# Mutating a nanobody against a YkgJ family protein

The target is a YkgJ family cysteine cluster protein from a Candidatus Bathyarchaeota archaeon. The binding site comprises its N-terminal strand, the loops on either side, and a helix from later in the chain.

Target sequence: MRHQIVLGFDPNIRFECVKCGSCCRTVFEDVIPLQLYPQEVSRIRRMGYRDSVAYIGQVHYLKAVDSHCIFLTDDGLCMLRLKYGWSPVNCRLFPITVKLINDTFILDMNWNYSSKVGCRGFGSGPTIAERFKDIERLLSEIDEYIHGNIY

Starting nanobody (VHH) sequence: EVQLVESGGGLVQAGDSLRLSCTASGRTYGTHSMAWFRQAPGKEREFVSVINLYLGDTDYADSVRGRFSISADSAKNTVYLQMNSLKPEDTAVYYCAVSRIFNIDGLRKPRKYSHWGQGTQVTVSS

Each chain is numbered sequentially, without an antibody numbering scheme, and residues belong to the nanobody unless assigned to the target. All structures and binding effects described here come from computation and have not been measured.

Each mutant is built from and compared with the parent sequence, the best design up to that point.

## 1. Y54R, F102M and D105Y

Together, Y54R, F102M and D105Y are expected to reduce affinity sharply. In the parent, Y54 in CDR2 rests against target P11 and N12. In CDR3, F102 fits among target L7, P11, A129 and F132, while D105 forms a salt bridge with target R2. The mutant gives up both aromatic rings at 54 and 102 along with that charge pair, and cannot be placed reliably on the target.

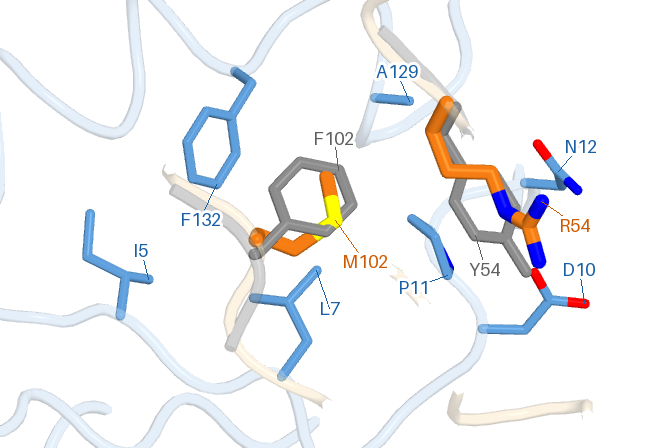
F102M and Y54R near target L7, P11, N12 and F132, with old side chains gray, new ones orange and target residues blue. Only one of the repeated predictions is pictured each time, with dashes for its possible hydrogen bonds; the text follows the consensus of the predictions, so the two can differ.

## 2. Y54H and I101L

With Y54H and I101L, predicted binding is much weaker. Histidine offers target P11 a smaller, more polar ring. Leucine moves the branch point of CDR3 residue 101, which lies against target Q4. Both changes look mild, yet no dependable binding mode emerges, and either could be responsible.

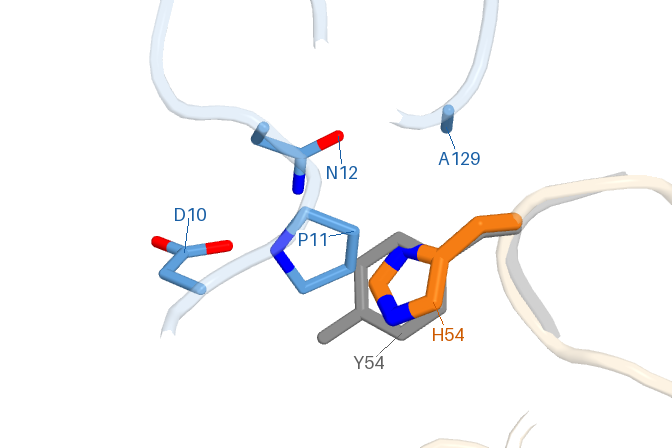
Y54H beside target D10, P11 and N12.

## 3. H32R and K112N

Computed binding goes up with H32R and K112N. In CDR1, H32 lies against target L7 and P11. Arginine keeps the P11 contact and hydrogen-bonds to the backbone of target L7 and F9, a good use of its long reach and donor groups.

In CDR3, K112 hydrogen-bonds to target Q4, whereas the shorter asparagine only grazes it. R100 also loosens its contact with target V6. The new backbone bonding plausibly outweighs these losses, though neither mutation is tested alone. This mutant becomes the parent sequence.

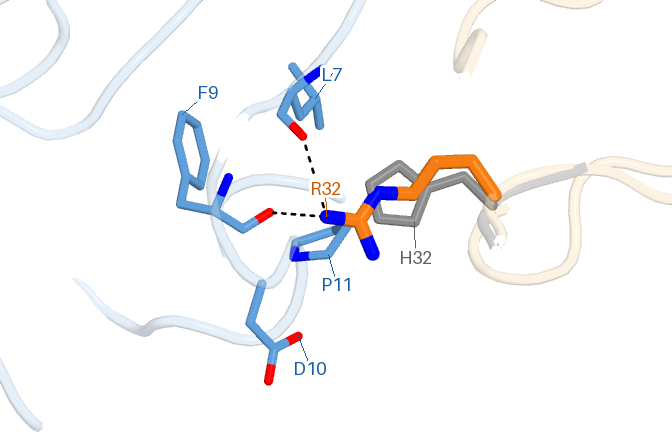
H32R beside target L7, F9 and P11.

## 4. R32N and F102P

R32N with F102P makes predicted binding far weaker, and the complex is left poorly defined. Asparagine may be too short to reach the target backbone as R32 does. F102 pairs its own backbone with that of target I5, and proline, lacking an amide hydrogen and restricting the chain's shape, could disrupt this pairing as well as remove the aromatic ring.

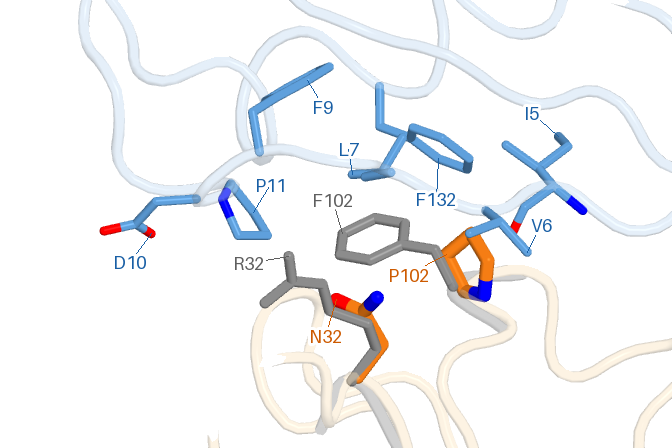
F102P and R32N, overlaid on the parent's pose, near target I5, L7, F9 and P11.

## 5. R32Y and L107I

The pair R32Y and L107I is expected to reduce affinity. Like arginine, tyrosine hydrogen-bonds to the backbone of target L7 and F9 and touches P11, and it adds packing against L7. CDR3 residue 107 just brushes target Q4 in either form. F102 does lose contact with target A129, which may indicate a poorer fit, but the contacts offer no full explanation.

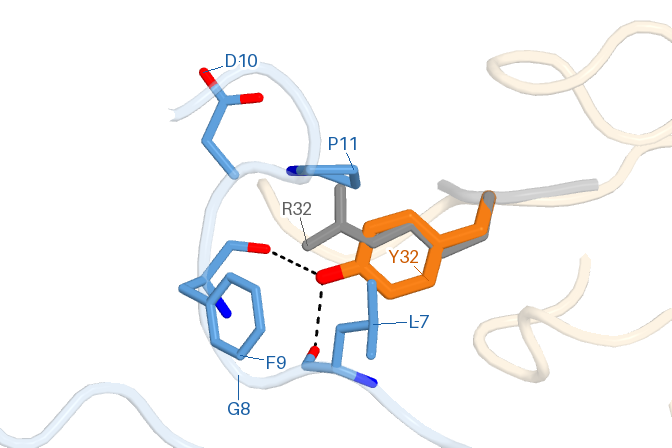
R32Y beside target L7, F9 and P11.

## 6. I101L and N103P

Computed binding goes down steeply with I101L and N103P. In the parent's CDR3, N103 hydrogen-bonds to the backbone of target H3 and I5 and nestles against target Q4, I5 and F132. Proline has no side-chain amide to make those bonds. The mutant finds no convincing placement, though the reshaped residue 101 beside target Q4 may share the blame.

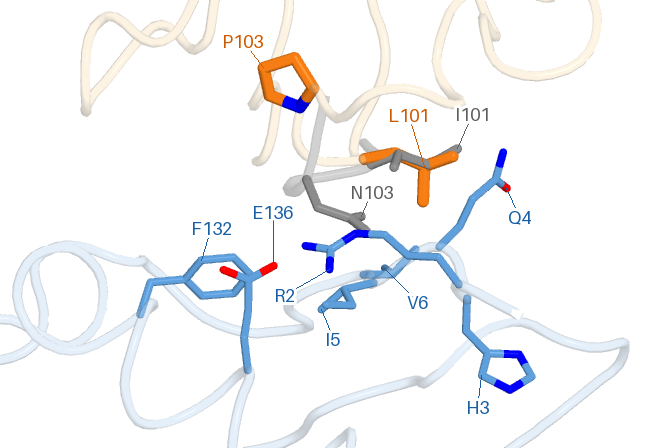
N103P and I101L, overlaid on the parent's pose, near target H3, Q4, I5 and F132.

## 7. R32Q, Y54W and R100G

For R32Q, Y54W and R100G, predicted binding is much weaker, with no trustworthy orientation. Glutamine shortens the side chain that reaches the backbone of target L7 and F9, and tryptophan enlarges the ring against target P11 and N12. R100 only skims target I5 and V6, but glycine there could make CDR3 too flexible.

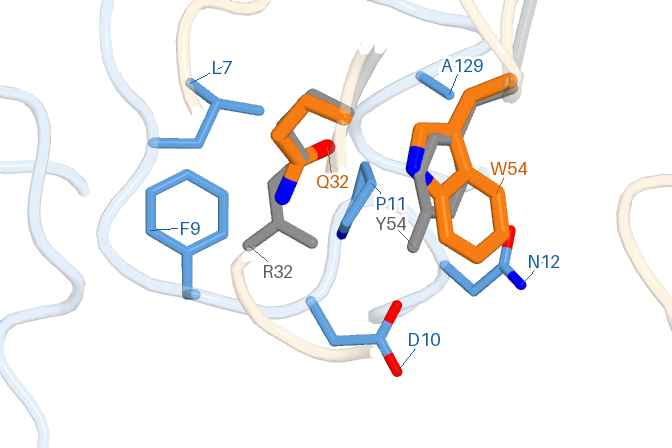
Y54W and R32Q near target L7, F9, P11 and N12.

## 8. R100A and I101E

R100A and I101E are expected to reduce affinity greatly. Alanine trims a side chain with little target contact, while glutamate replaces the hydrophobic group against target Q4 with a charge. Glutamate is also less suited to an extended strand, which could unsettle the neighboring backbone pairing. The mutant's position is too uncertain to check this.

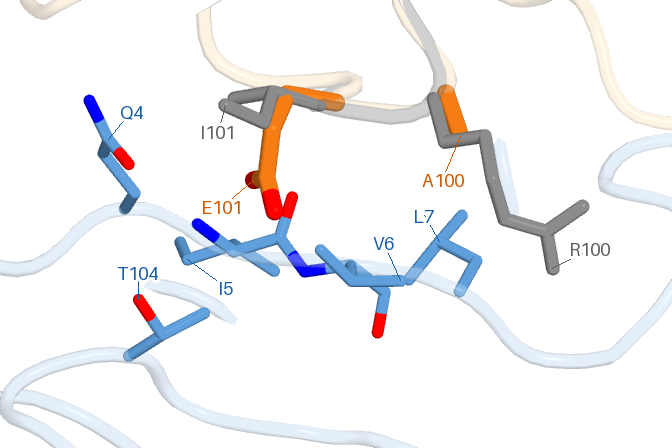
I101E and R100A, overlaid on the parent's pose, near target Q4, I5 and V6.

## 9. Y54K, L55F and R100F

Combining Y54K, L55F and R100F sends computed binding far down. Lysine removes the flat surface that Y54 presents to target P11. Phenylalanines add bulk at CDR2 residue 55, which touches target A129, and at residue 100, near target I5 and V6. Without a reliable complex, lost packing cannot be distinguished from crowding.

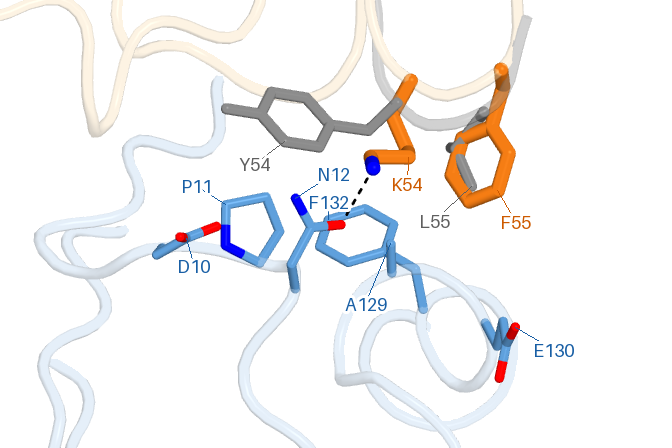
Y54K and L55F near target P11, N12, A129 and F132.

## 10. Y54H and F102I

Predicted binding is far weaker for Y54H with F102I, and no clear binding mode is found. Both parent rings contact target P11, and aromatic faces often sit well against proline. Shrinking one ring and removing the other may leave that part of the target poorly covered.

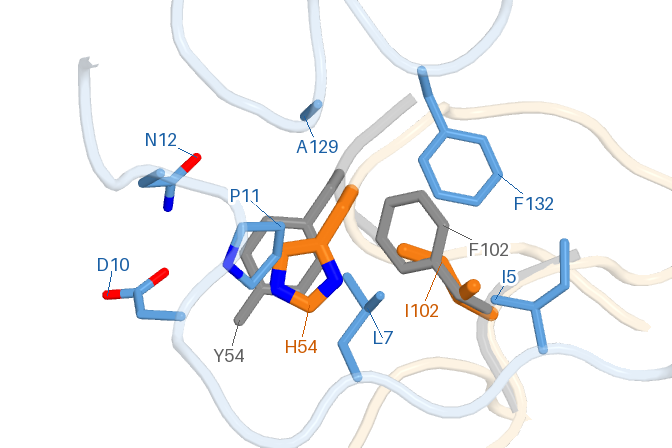
F102I and Y54H near target L7, P11, N12 and F132.

## 11. R100N and D105H

R100N and D105H are expected to enhance affinity. Residue 100 remains in only faint contact with target I5 and V6. At 105, the salt bridge with target R2 gives way to histidine packing against that arginine.

Exposed salt bridges often contribute little because water competes for both charges, so the ring may be a worthwhile exchange. The gain cannot be assigned to either mutation, and both pass into the new parent sequence.

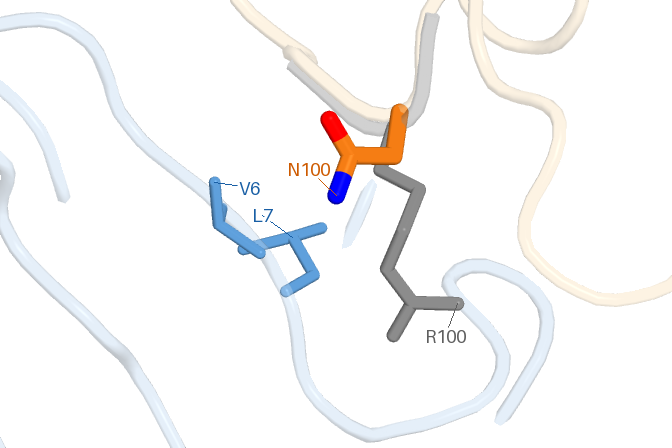
R100N beside target V6 and L7.

## 12. L55I and F102E

With L55I and F102E, computed binding goes down dramatically, and the nanobody has no well-defined place on the target. L55 lies against target A129 and F132, and isoleucine changes its shape. Glutamate at 102 would put a charge among the nonpolar target residues L7, P11, A129 and F132, probably the more costly change.

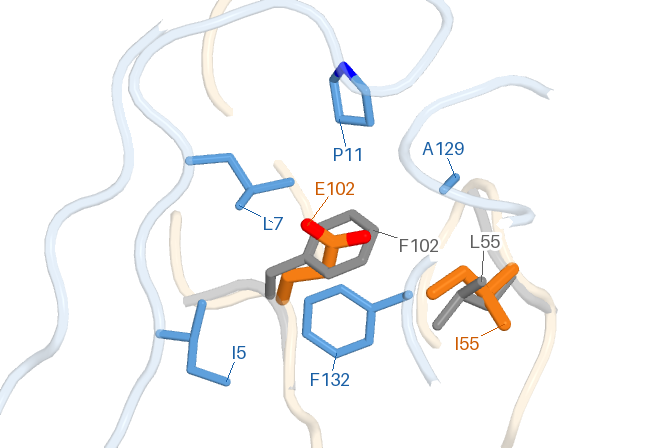
F102E and L55I, overlaid on the parent's pose, near target L7, P11, A129 and F132.

## 13. Y29S, T31V and I104L

Predicted binding is stronger with Y29S and T31V in CDR1 and I104L in CDR3. None of these positions makes a persistent target contact, before or after. Elsewhere, however, N100 now rests against target V6, while H105 gains a hydrogen bond to the backbone of target R2 and contact with target H3.

The effect appears indirect, perhaps through a change in how the loops sit. All three mutations are carried into the parent sequence.

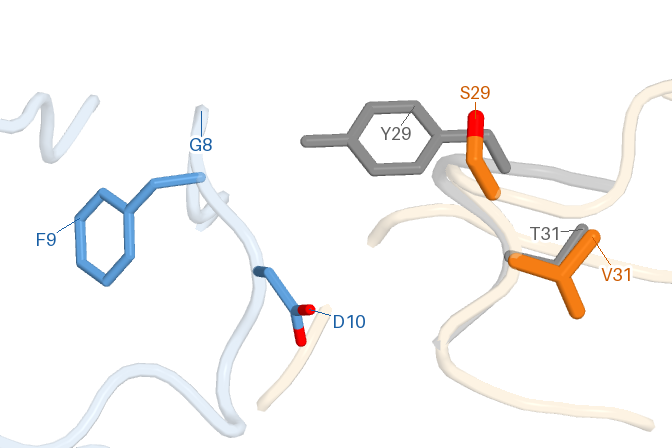
Y29S and T31V with target G8, F9 and D10.

## 14. L55Y, H105V and N112G

L55Y, H105V and N112G leave computed binding essentially unchanged. Tyrosine keeps contact with target F132 but loses A129. Valine loses the interactions of H105 with target R2, while retaining contact with target H3 and Q4 and a hydrogen bond from its own backbone to Q4. G112 no longer reaches the target, and N100 loses its packing against target V6.

These contacts seem dispensable in this combination, although opposing effects could cancel. The parent sequence is retained.

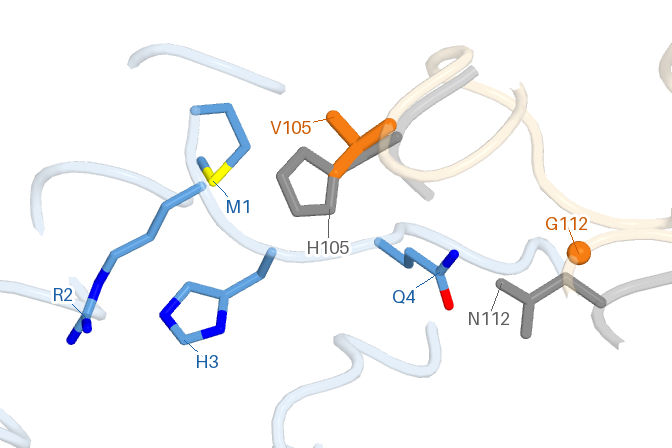
H105V and N112G near target R2, H3 and Q4.

## 15. N100S and I101V

Predicted binding is about the same after N100S and I101V. Serine only brushes target I5 and V6, where asparagine sits against V6. Valine preserves the contact with target Q4 and, like isoleucine, is hydrophobic and branched at the beta carbon, which favors an extended backbone. With no clear gain, the parent stays.

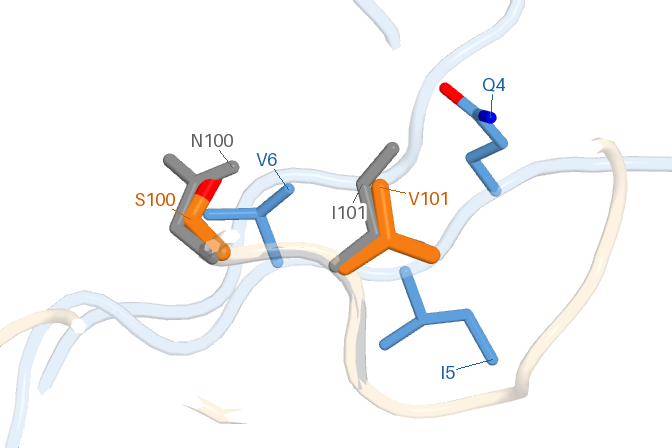
I101V and N100S beside target Q4, I5 and V6.

## 16. I101T and H105S

I101T with H105S is expected to reduce affinity severely, and yields no credible complex. Threonine has nearly the shape of valine but brings a hydroxyl to the contact with target Q4. Serine offers little surface to target R2, H3 and Q4, which H105 covers. Since valine is tolerated at both positions in other mutants, the loss of nonpolar surface may matter here.

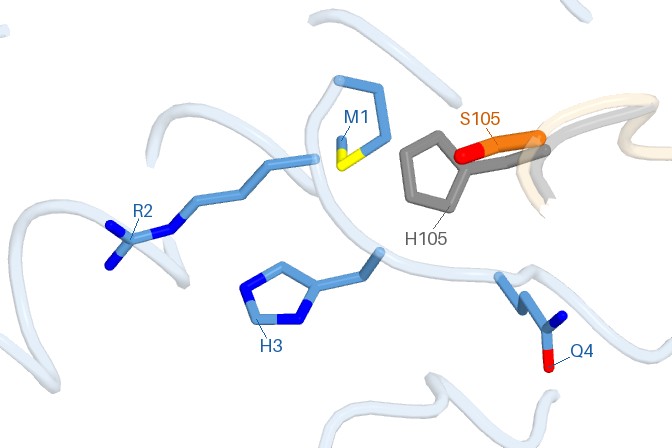
H105S, overlaid on the parent's pose, beside target R2, H3 and Q4.

## 17. F102I and G106D

Computed binding goes down a long way with F102I and G106D. Isoleucine keeps the backbone hydrogen bond with target I5 and touches target I5, L7 and F132, but loses the reach of F102 to target P11 and A129. Backbone pairing alone therefore seems insufficient. CDR3 residue 106 hardly meets target Q4 in either form, though replacing glycine could also strain the loop.

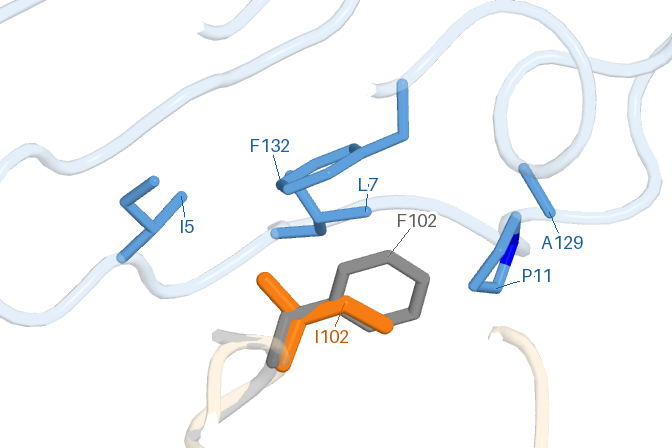
F102I among target I5, L7, P11, A129 and F132.

## 18. F102M and N103Y

F102M and N103Y make predicted binding much weaker, leaving the mutant's placement unresolved. Methionine is hydrophobic but lacks the rigid, broad face of phenylalanine. Tyrosine is probably too large to reproduce the hydrogen bonds from N103 to the backbone of target H3 and I5.

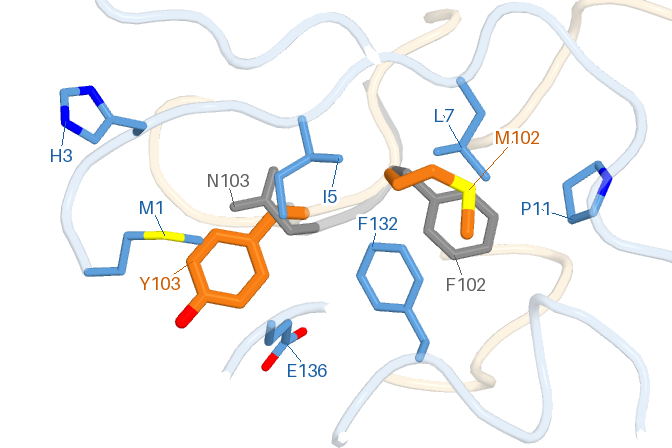
F102M and N103Y near target H3, I5, L7, P11 and F132.

## The resulting design

The best design overall is mutant 13, which carries Y29S, T31V, H32R, R100N, I104L, D105H and K112N. Its predicted binding is far stronger than that of the starting nanobody, and its interface is modelled with confidence.

Final sequence: EVQLVESGGGLVQAGDSLRLSCTASGRTSGVRSMAWFRQAPGKEREFVSVINLYLGDTDYADSVRGRFSISADSAKNTVYLQMNSLKPEDTAVYYCAVSNIFNLHGLRKPRNYSHWGQGTQVTVSS

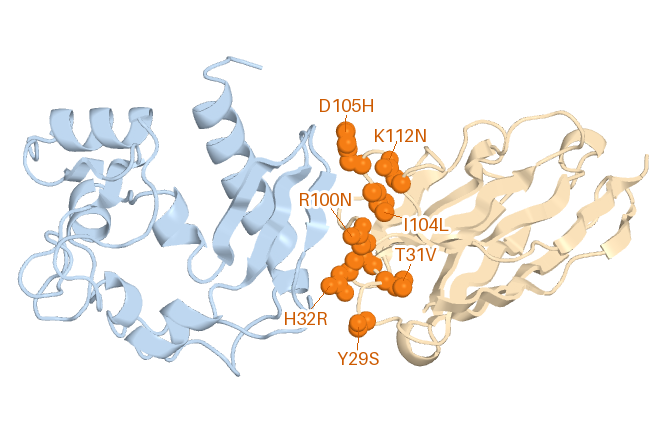
The final complex, with the target pale blue, the nanobody pale orange and side chains that differ from the start as orange spheres.

## What this target wants from a binder

The predictions favor a CDR3 that runs along the target's N-terminal strand. F102 pairs with the backbone of target I5 while its ring spans target L7, P11, A129 and F132, and the small amide of N103 bonds to the backbone of target H3 and I5. Y54 covers target P11 and N12. Every mutant altering one of these three has far weaker predicted binding, although each also carries other mutations.

Around this core, the models favor arginine at 32 to reach the backbone of target L7 and F9, and isoleucine or valine at 101 against target Q4. They also favor leucine at 55 against the target helix, a small polar residue at 100, and histidine at 105 against target R2, H3 and Q4. Tyrosine at 55 and valine at 105 are tolerated in combination. The starting salt bridge to target R2 and the hydrogen bond from K112 to target Q4 appear expendable, while changes at 29, 31 and 104 may help without touching the target.

The predictions argue against proline at 102 or 103, charge or loss of the ring at 54 or 102, a bulky residue at 103, and leucine or a polar side chain at 101.